# Minibinder designs against bacterial single-stranded DNA-binding protein

Target, single-stranded DNA-binding protein: MATLNKVILIGNLGADPEIRETAAGNTVAQFSLATNEYRPNGEGTYEEHTEWHRIVLFGQAADTYGRMLSKGDRVFIDGRIQTRTWQDAEGNEHKIREIIAWQVRRLSNGMPAAKAAVNG

Starting minibinder: DEDEKYKNANLIIKANNEELDLPASPITKKEVREKLEKMKFTIEELEVLIEAFEKYIKEEEDEEDKKLYKDIAEMLKEMLKEAEEEEKKKKKQ

Every structure and every verdict on binding below was computed, and no experiment stands behind any of them.

## E84K

Glu84 sat on the binder's third helix and had no lasting contact with the target. The replacement swapped its negative charge for a positive one. In silico, E84K was expected to raise affinity for the target, and it became the new running best. Lys84 made no lasting contact either, so the interface does not explain the gain.

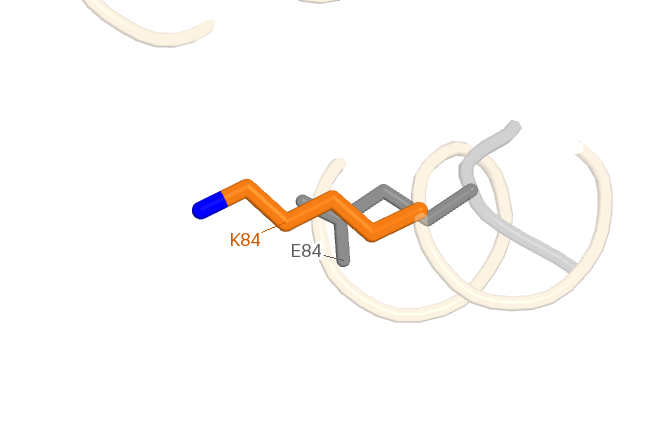
Close-up of E84K, with the old glutamate in gray and the new lysine in orange; no blue target residue lies close enough to be drawn. Only one of the repeated predictions is pictured each time, with dashes for its possible hydrogen bonds; a bond that most other predictions lack is treated as absent in the text.

## K14E with E44W

Lys14, on the binder's first strand, paired backbone to backbone with the target's Ile8 and Ile10. Its side chain lay against Leu9 and His53 and formed a salt bridge with the target's Glu51. Glu44, on helix 2, touched Leu107 and hydrogen-bonded to Ser108, both to its side chain and to its backbone. Under K14E and E44W, binding to the target was predicted to be far worse, and the running best stayed in place. The model could not place either new residue reliably. A likely contributor is charge: Glu14 would face Glu51 with a like charge. The two replacements were not separated.

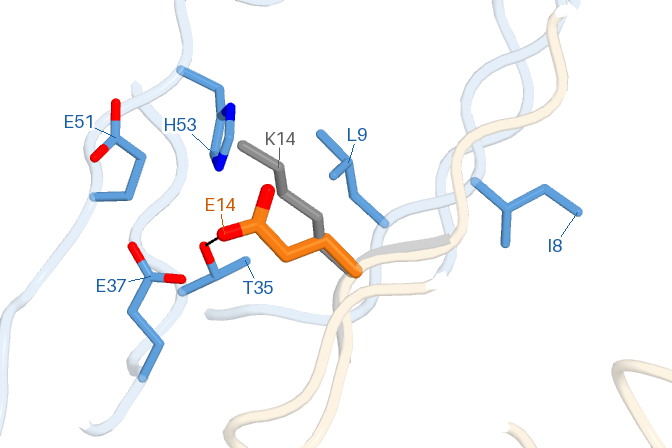
Close-up of K14E beside the target's Leu9, Glu51 and His53.

## E45A

Glu45, one position along helix 2, rested on the target's Ile10 and formed a salt bridge with Arg74. Alanine is small and uncharged. Carrying E45A, the binder was predicted to attach to the target much less firmly, so the running best was kept. No dependable position emerged for Ala45. The probable reason is the lost negative charge opposite Arg74, and this design changed nothing else.

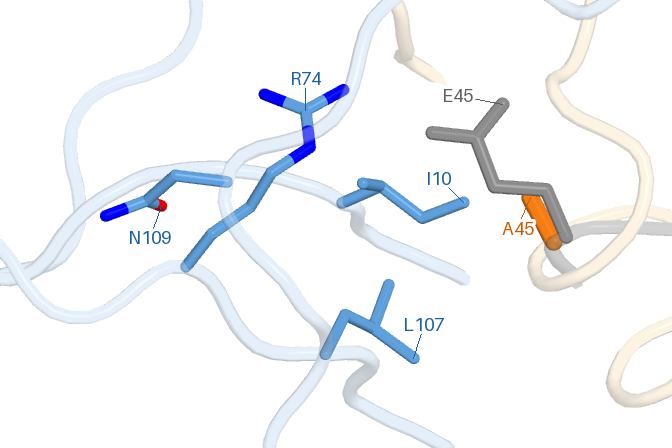
Close-up of E45A near the target's Ile10 and Arg74.

## E45Y

The same glutamate, with the same contacts to Ile10 and Arg74, was next exchanged for a large aromatic residue. The E45Y variant was predicted to bind the target far worse, and the running best did not change. Tyr45 had no trustworthy placement. Tyrosine has bulk to offer Ile10 but no negative charge for Arg74, which fits the idea that the charge matters here.

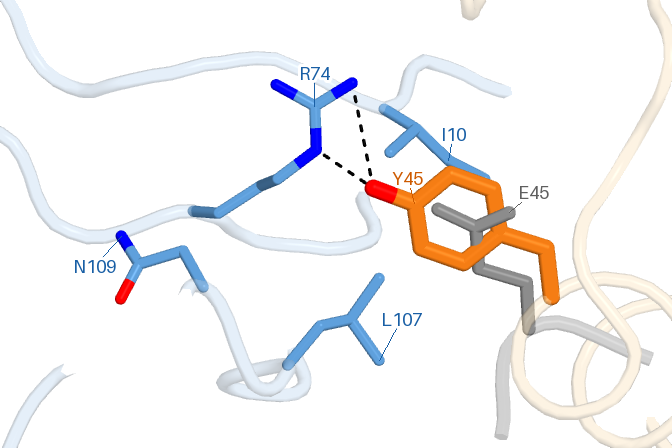
Close-up of E45Y near the target's Ile10 and Arg74.

## I13L with A15S

Both residues belonged to the binder's first strand. Ile13 packed against the target's Ile8, and Ala15 against Ile10. Leucine kept position 13 greasy with a different shape, while serine made position 15 slightly larger and polar. In silico, I13L with A15S was expected to lower affinity for the target sharply, leaving the running best as it was. Neither new side chain was positioned with confidence. Serine's polarity beside Ile10 may have hurt, but the pair cannot be split.

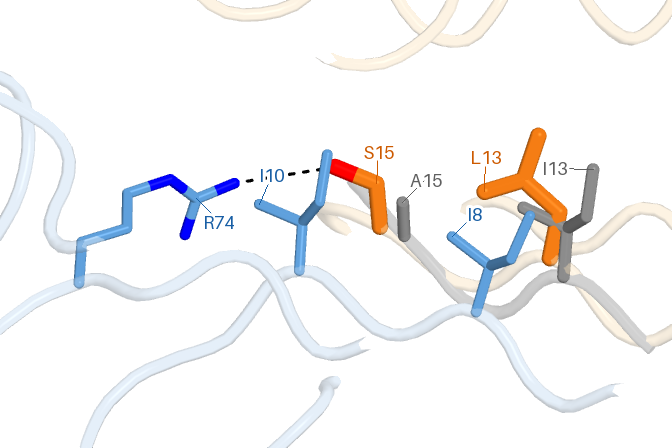
Close-up of I13L and A15S near the target's Ile8 and Ile10.

## I13V with F41M

Here Ile13, against the target's Ile8, became the slightly smaller valine. Phe41, a loop residue resting on Ile10, became methionine, which is flexible and not aromatic. Under I13V and F41M, binding to the target was predicted to be far worse, and neither replacement was carried forward. The model gave no reliable location for Val13 or Met41. Both new residues were still hydrophobic, so greasiness alone was evidently not enough; which one did the damage is unknown.

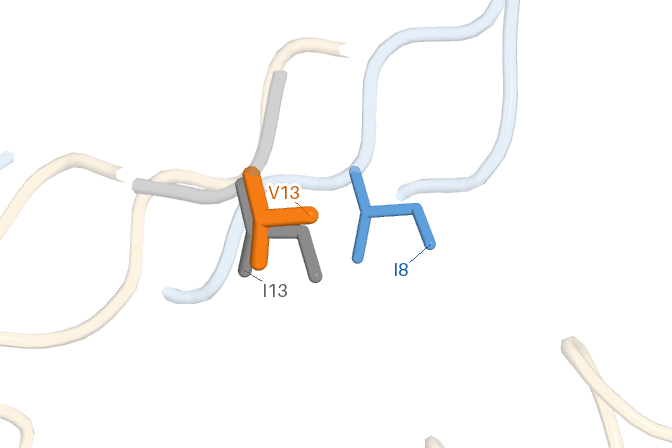
Close-up of I13V beside the target's Ile8.

## N10M

Asn10 lay in the loop leading into the first strand. It touched the target's Leu4 and Asn5 and paired through its backbone with Lys6. Methionine exchanged a polar side chain for a hydrophobic one. Carrying N10M, the binder was predicted to attach to the target far less firmly, and the running best stood. Yet Met10 still touched Leu4 and Asn5, and its backbone bonded with both Leu4 and Lys6. Elsewhere, the binder's Lys14 gained contact with Thr35 and its Asn17 with Glu37. The contacts do not account for so large a drop.

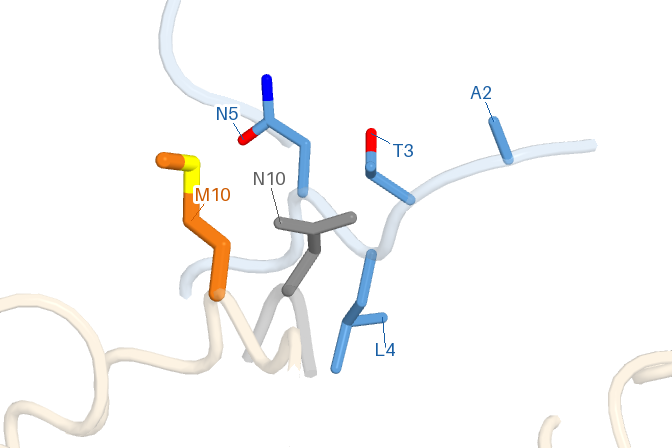
Close-up of N10M near the target's Leu4 and Asn5.

## N10S with I12Q

Asn10 was replaced again, this time by a shorter polar residue. Alongside it, Ile12 on the first strand, which paired backbone to backbone with the target's Lys6 and Ile8, became the polar glutamine. The N10S and I12Q variant was predicted to bind the target far worse, so the running best remained. Neither residue could be located with any certainty. Glutamine's polarity may suit this strand poorly, but serine at position 10 could equally be responsible.

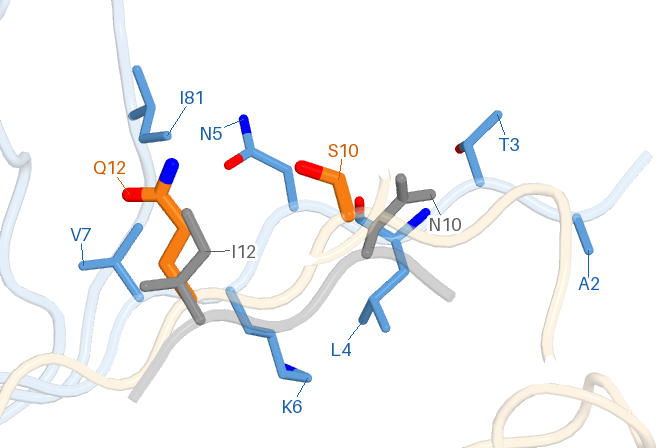
Close-up of N10S and I12Q near the target's Leu4, Asn5, Lys6 and Val7.

## I12L with K14I

Ile12 held its backbone bonds to the target's Lys6 and Ile8. Lys14 had its own backbone bonds to Ile8 and Ile10, contacts with Leu9 and His53, and the salt bridge to Glu51. Both became hydrophobic residues of another shape or character. In silico, I12L with K14I was expected to lower affinity for the target greatly, and the running best was retained. The binder settled in a different pose, where Leu12 only grazed Val7 and Ile8, and Ile14 only grazed Leu4, Asn5 and Lys6. Isoleucine cannot replace lysine's charge opposite Glu51, which may have contributed.

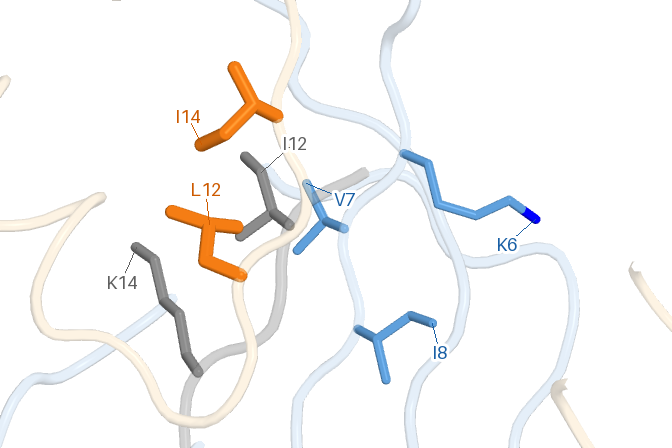
Close-up of I12L and K14I near the target's Lys6, Val7 and Ile8, with the old binder laid onto the new pose.

## E44S with E45D

Two neighboring glutamates on helix 2 were shortened together. Glu44 touched the target's Leu107 and hydrogen-bonded to Ser108; Glu45 met Ile10 and Arg74. Under E44S and E45D, binding to the target was predicted to be far worse, and the running best was unchanged. No firm placement was found for Ser44 or Asp45. Aspartate kept the negative charge but on a shorter side chain, so reach may matter as well as charge. The loss of Glu44 is an equally open explanation.

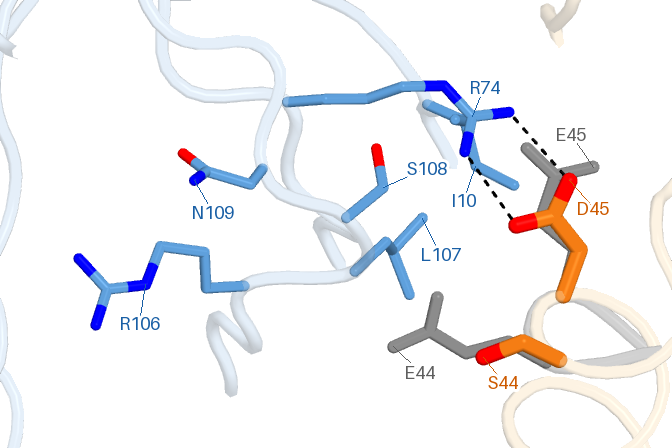
Close-up of E44S and E45D near the target's Ile10, Arg74, Leu107 and Ser108.

## E18I with E19R

These residues sat on the binder's second strand. Glu18 made only slight contact with the target's Asn36, and Glu19 lay close to Glu37, a like charge. Arginine reversed the charge at 19, and isoleucine removed it at 18. Carrying E18I and E19R, the binder was predicted to attach to the target far less firmly, and the running best held. Neither new residue was modelled in a believable position. Opposite charges at 19 and Glu37 look favorable on paper, so the contacts leave this result unexplained.

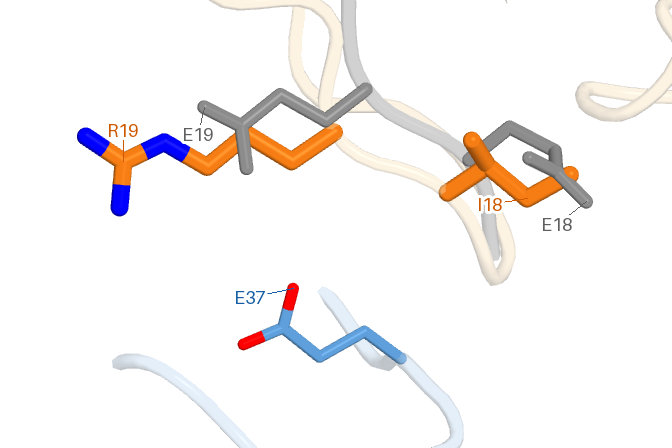
Close-up of E18I and E19R near the target's Glu37.

## N17G with E19T

Asn17, in the loop before the second strand, touched the target's Asn36 and Tyr38. Glu19 again faced the like-charged Glu37. Glycine removed one side chain, and threonine put a small, uncharged polar one in place of the other. The N17G and E19T variant was predicted to bind the target better, and both replacements entered the new running best. Gly17 formed backbone hydrogen bonds with Asn36 and Tyr38, while Thr19 hydrogen-bonded to Glu37. Swapping a like charge for a neutral hydrogen-bonding partner probably helped, though the share of each replacement is unknown.

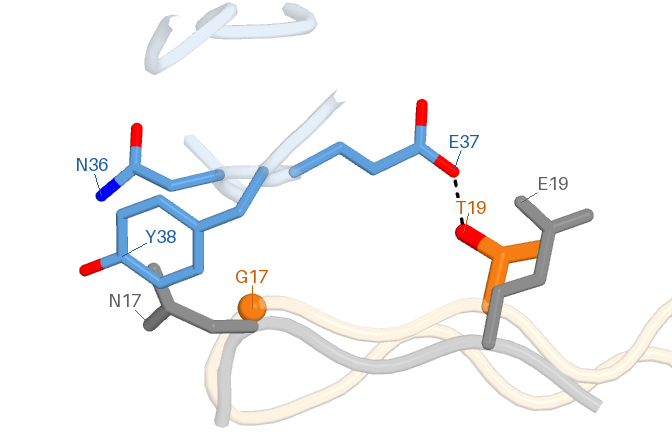
Close-up of N17G and E19T near the target's Asn36, Glu37 and Tyr38.

## E44I with Y69L

Glu44 touched the target's Leu107 and Ser108 and hydrogen-bonded to Ser108. Tyr69, on helix 3, lay against Lys6. Both became aliphatic. In silico, E44I with Y69L was expected to lower affinity for the target strongly, and neither replacement was kept. Ile44 had no lasting contact, Leu69 touched Leu4 instead of Lys6, and the binder's Asp65 also picked up Leu4. Isoleucine cannot form glutamate's side-chain hydrogen bonds, a plausible part of the loss, but Y69L may share the blame.

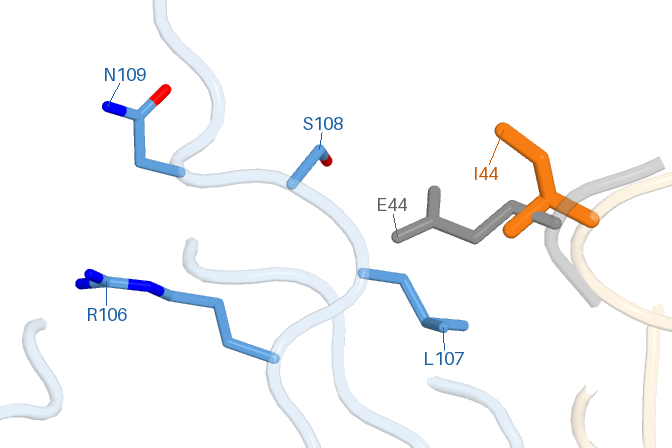
Close-up of E44I near the target's Leu107 and Ser108.

## I13Y with Y56H

Ile13 packed on the target's Ile8. Tyr56, on helix 2, touched Lys6, Ile8 and Asp78 and hydrogen-bonded to Asp78. Tyrosine brought much more bulk to position 13, and histidine a smaller ring to position 56. Under I13Y and Y56H, binding to the target was predicted to be far worse, and the running best stayed. The model was unsure where either new side chain belonged. The size changes at both sites are possible causes, with no way to choose between them.

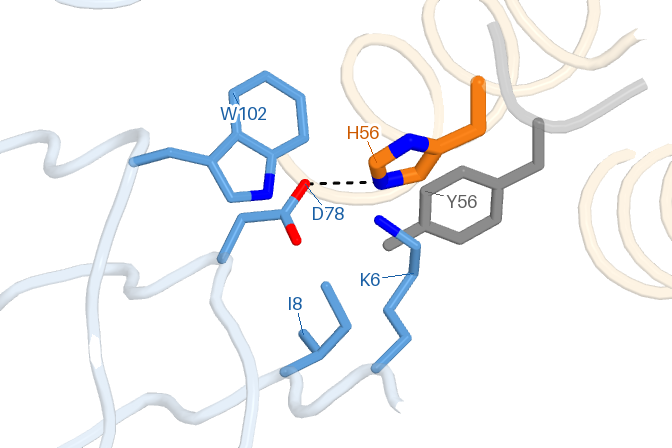
Close-up of Y56H near the target's Lys6, Ile8 and Asp78.

## G17Y

Gly17, carried in the running best, held backbone hydrogen bonds with the target's Asn36 and Tyr38. Tyrosine added a large aromatic side chain. Carrying G17Y, the binder was predicted to attach to the target with about equal firmness, and glycine was kept. Tyr17 retained the backbone bond with Asn36, touched Asn36, Glu37, Tyr38 and Glu48, and hydrogen-bonded to Glu48. It lost the backbone bond with Tyr38, which may have offset the added contacts.

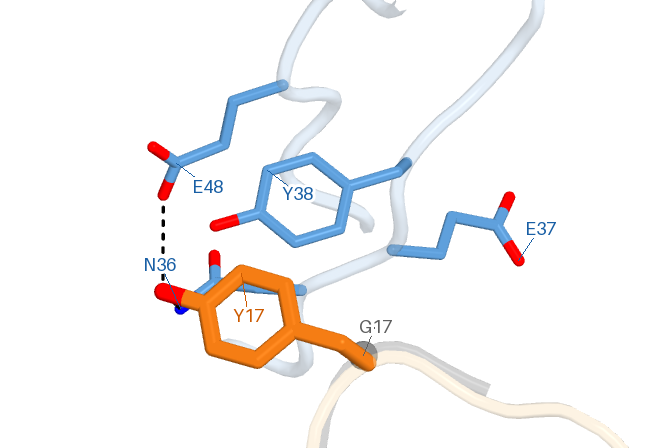
Close-up of G17Y near the target's Asn36, Glu37, Tyr38 and Glu48.

## E18Y with A52T

Glu18 had only slight contact with the target's Asn36. Ala52, on helix 2, came lightly against Phe76 and Asp78. The replacements were an aromatic residue and a slightly larger one. The E18Y and A52T variant was predicted to bind the target better, and both changes joined the new running best. Tyr18 packed against the target's Tyr38, and Thr52 made fuller contact with Phe76 and Asp78. The added contact surface is a reasonable explanation, but the two contributions were not separated.

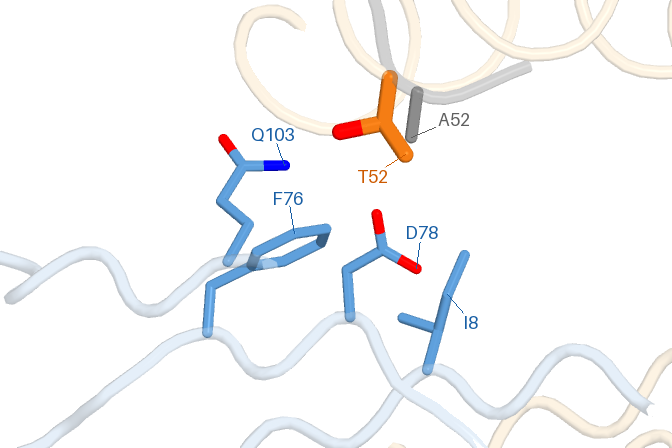
Close-up of A52T near the target's Phe76 and Asp78.

## K55R

Lys55, on helix 2, had no lasting contact with the target. Arginine kept its positive charge. In silico, K55R was not expected to alter affinity for the target noticeably, and lysine stayed in the running best. Arg55 did form a salt bridge with Asp78, but this new contact brought no clear predicted benefit.

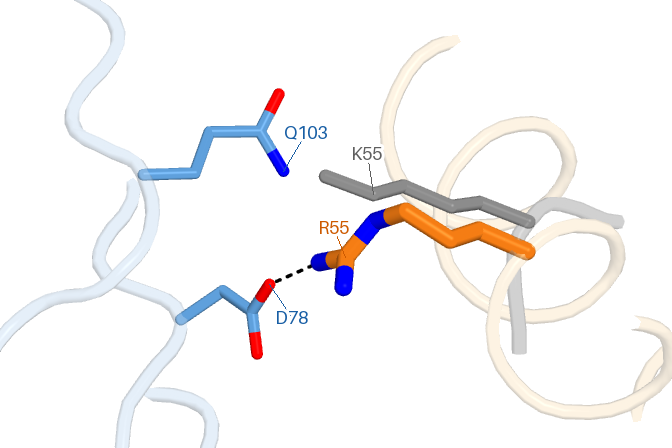
Close-up of K55R near the target's Asp78.

## T42S with M79L

Thr42, in a loop, and Met79, on helix 3, both lacked lasting contacts with the target. Each was exchanged for a similar residue. Under T42S and M79L, binding to the target was predicted to be about the same, and the running best was left alone. Ser42 only skimmed Asn109, and Leu79 touched nothing steadily, consistent with the small effect.

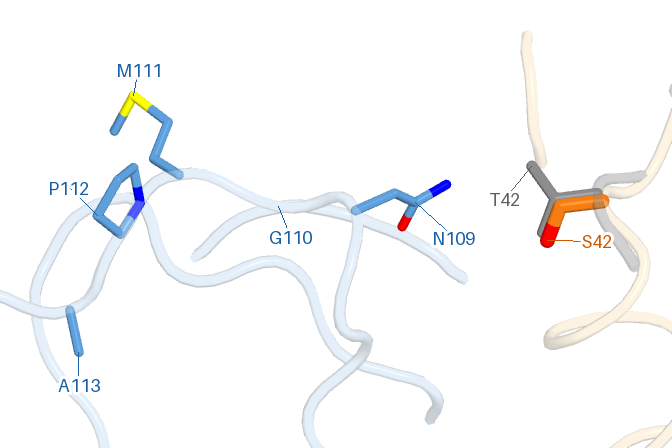
Close-up of T42S near the target's Asn109 and Gly110.

## A83Q with K90N

Ala83 and Lys90, both on helix 3, had no lasting contact with the target. The A83Q and K90N variant was predicted to bind the target about as well, and neither replacement was adopted. Gln83 and Asn90 made no steady contact either, which fits the flat result.

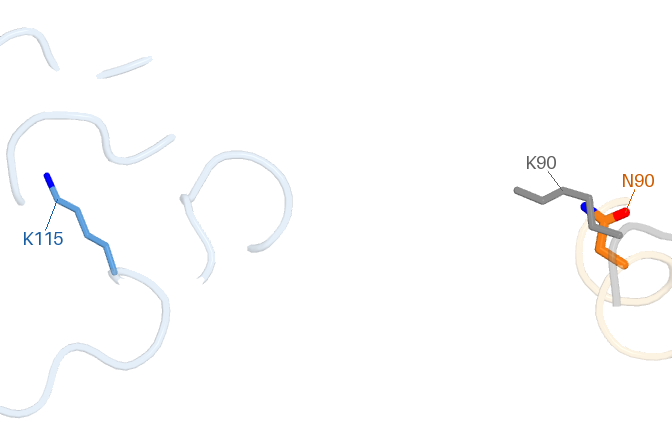
Close-up of K90N near the target's Lys115.

## The best design

The overall best design was the starting minibinder with E84K, N17G, E19T, E18Y and A52T. It was predicted to bind far better than the start.

Best design: DEDEKYKNANLIIKANGYTLDLPASPITKKEVREKLEKMKFTIEELEVLIETFEKYIKEEEDEEDKKLYKDIAEMLKEMLKEAKEEEKKKKKQ

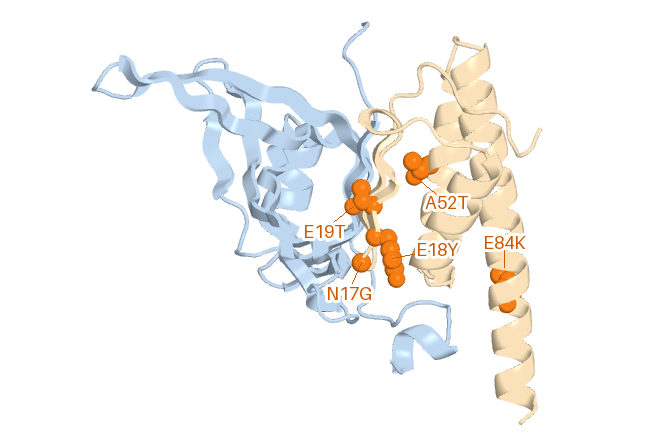
The whole best complex, with the target in pale blue, the binder in pale orange and the side chains that differ from the start as orange spheres.

## What this target wants from a binder

The predictions favored a first strand, positions 10 to 15, that paired along the target's Lys6 to Ile10. Position 10 favored asparagine: methionine alone was predicted to be much worse, though its contacts did not show why. Ile12 and Ile13 fared best unchanged. Leucine, valine and tyrosine all failed to improve position 13, but always alongside another change. Position 14 favored a positive charge near Glu51, with the same caveat.

On helix 2, Glu45 had the clearest support. Alanine and tyrosine, each tested alone, were predicted to be far worse, which points to a negative charge opposite Arg74. Glu44 favored its hydrogen bonds to Ser108, although every replacement there came with a second one. Tyr56, Phe41 and Tyr69 also made target contacts worth preserving, but their individual importance was not isolated.

The edge near Asn36 to Tyr38 had more room for improvement. The predictions favored glycine at 17, with tyrosine about equal, a small neutral polar residue at 19 and an aromatic at 18. Threonine at 52 went with better contact to Phe76 and Asp78. Positions 42, 55, 79, 83 and 90 were tolerant of the replacements tried.

What to avoid, on these predictions, is removing the charge at 45, disturbing the first strand, or assuming that an added contact means tighter binding: G17Y and K55R each gained contacts without a clear predicted gain. E84K carries the opposite reminder, since it was predicted to help without touching the target.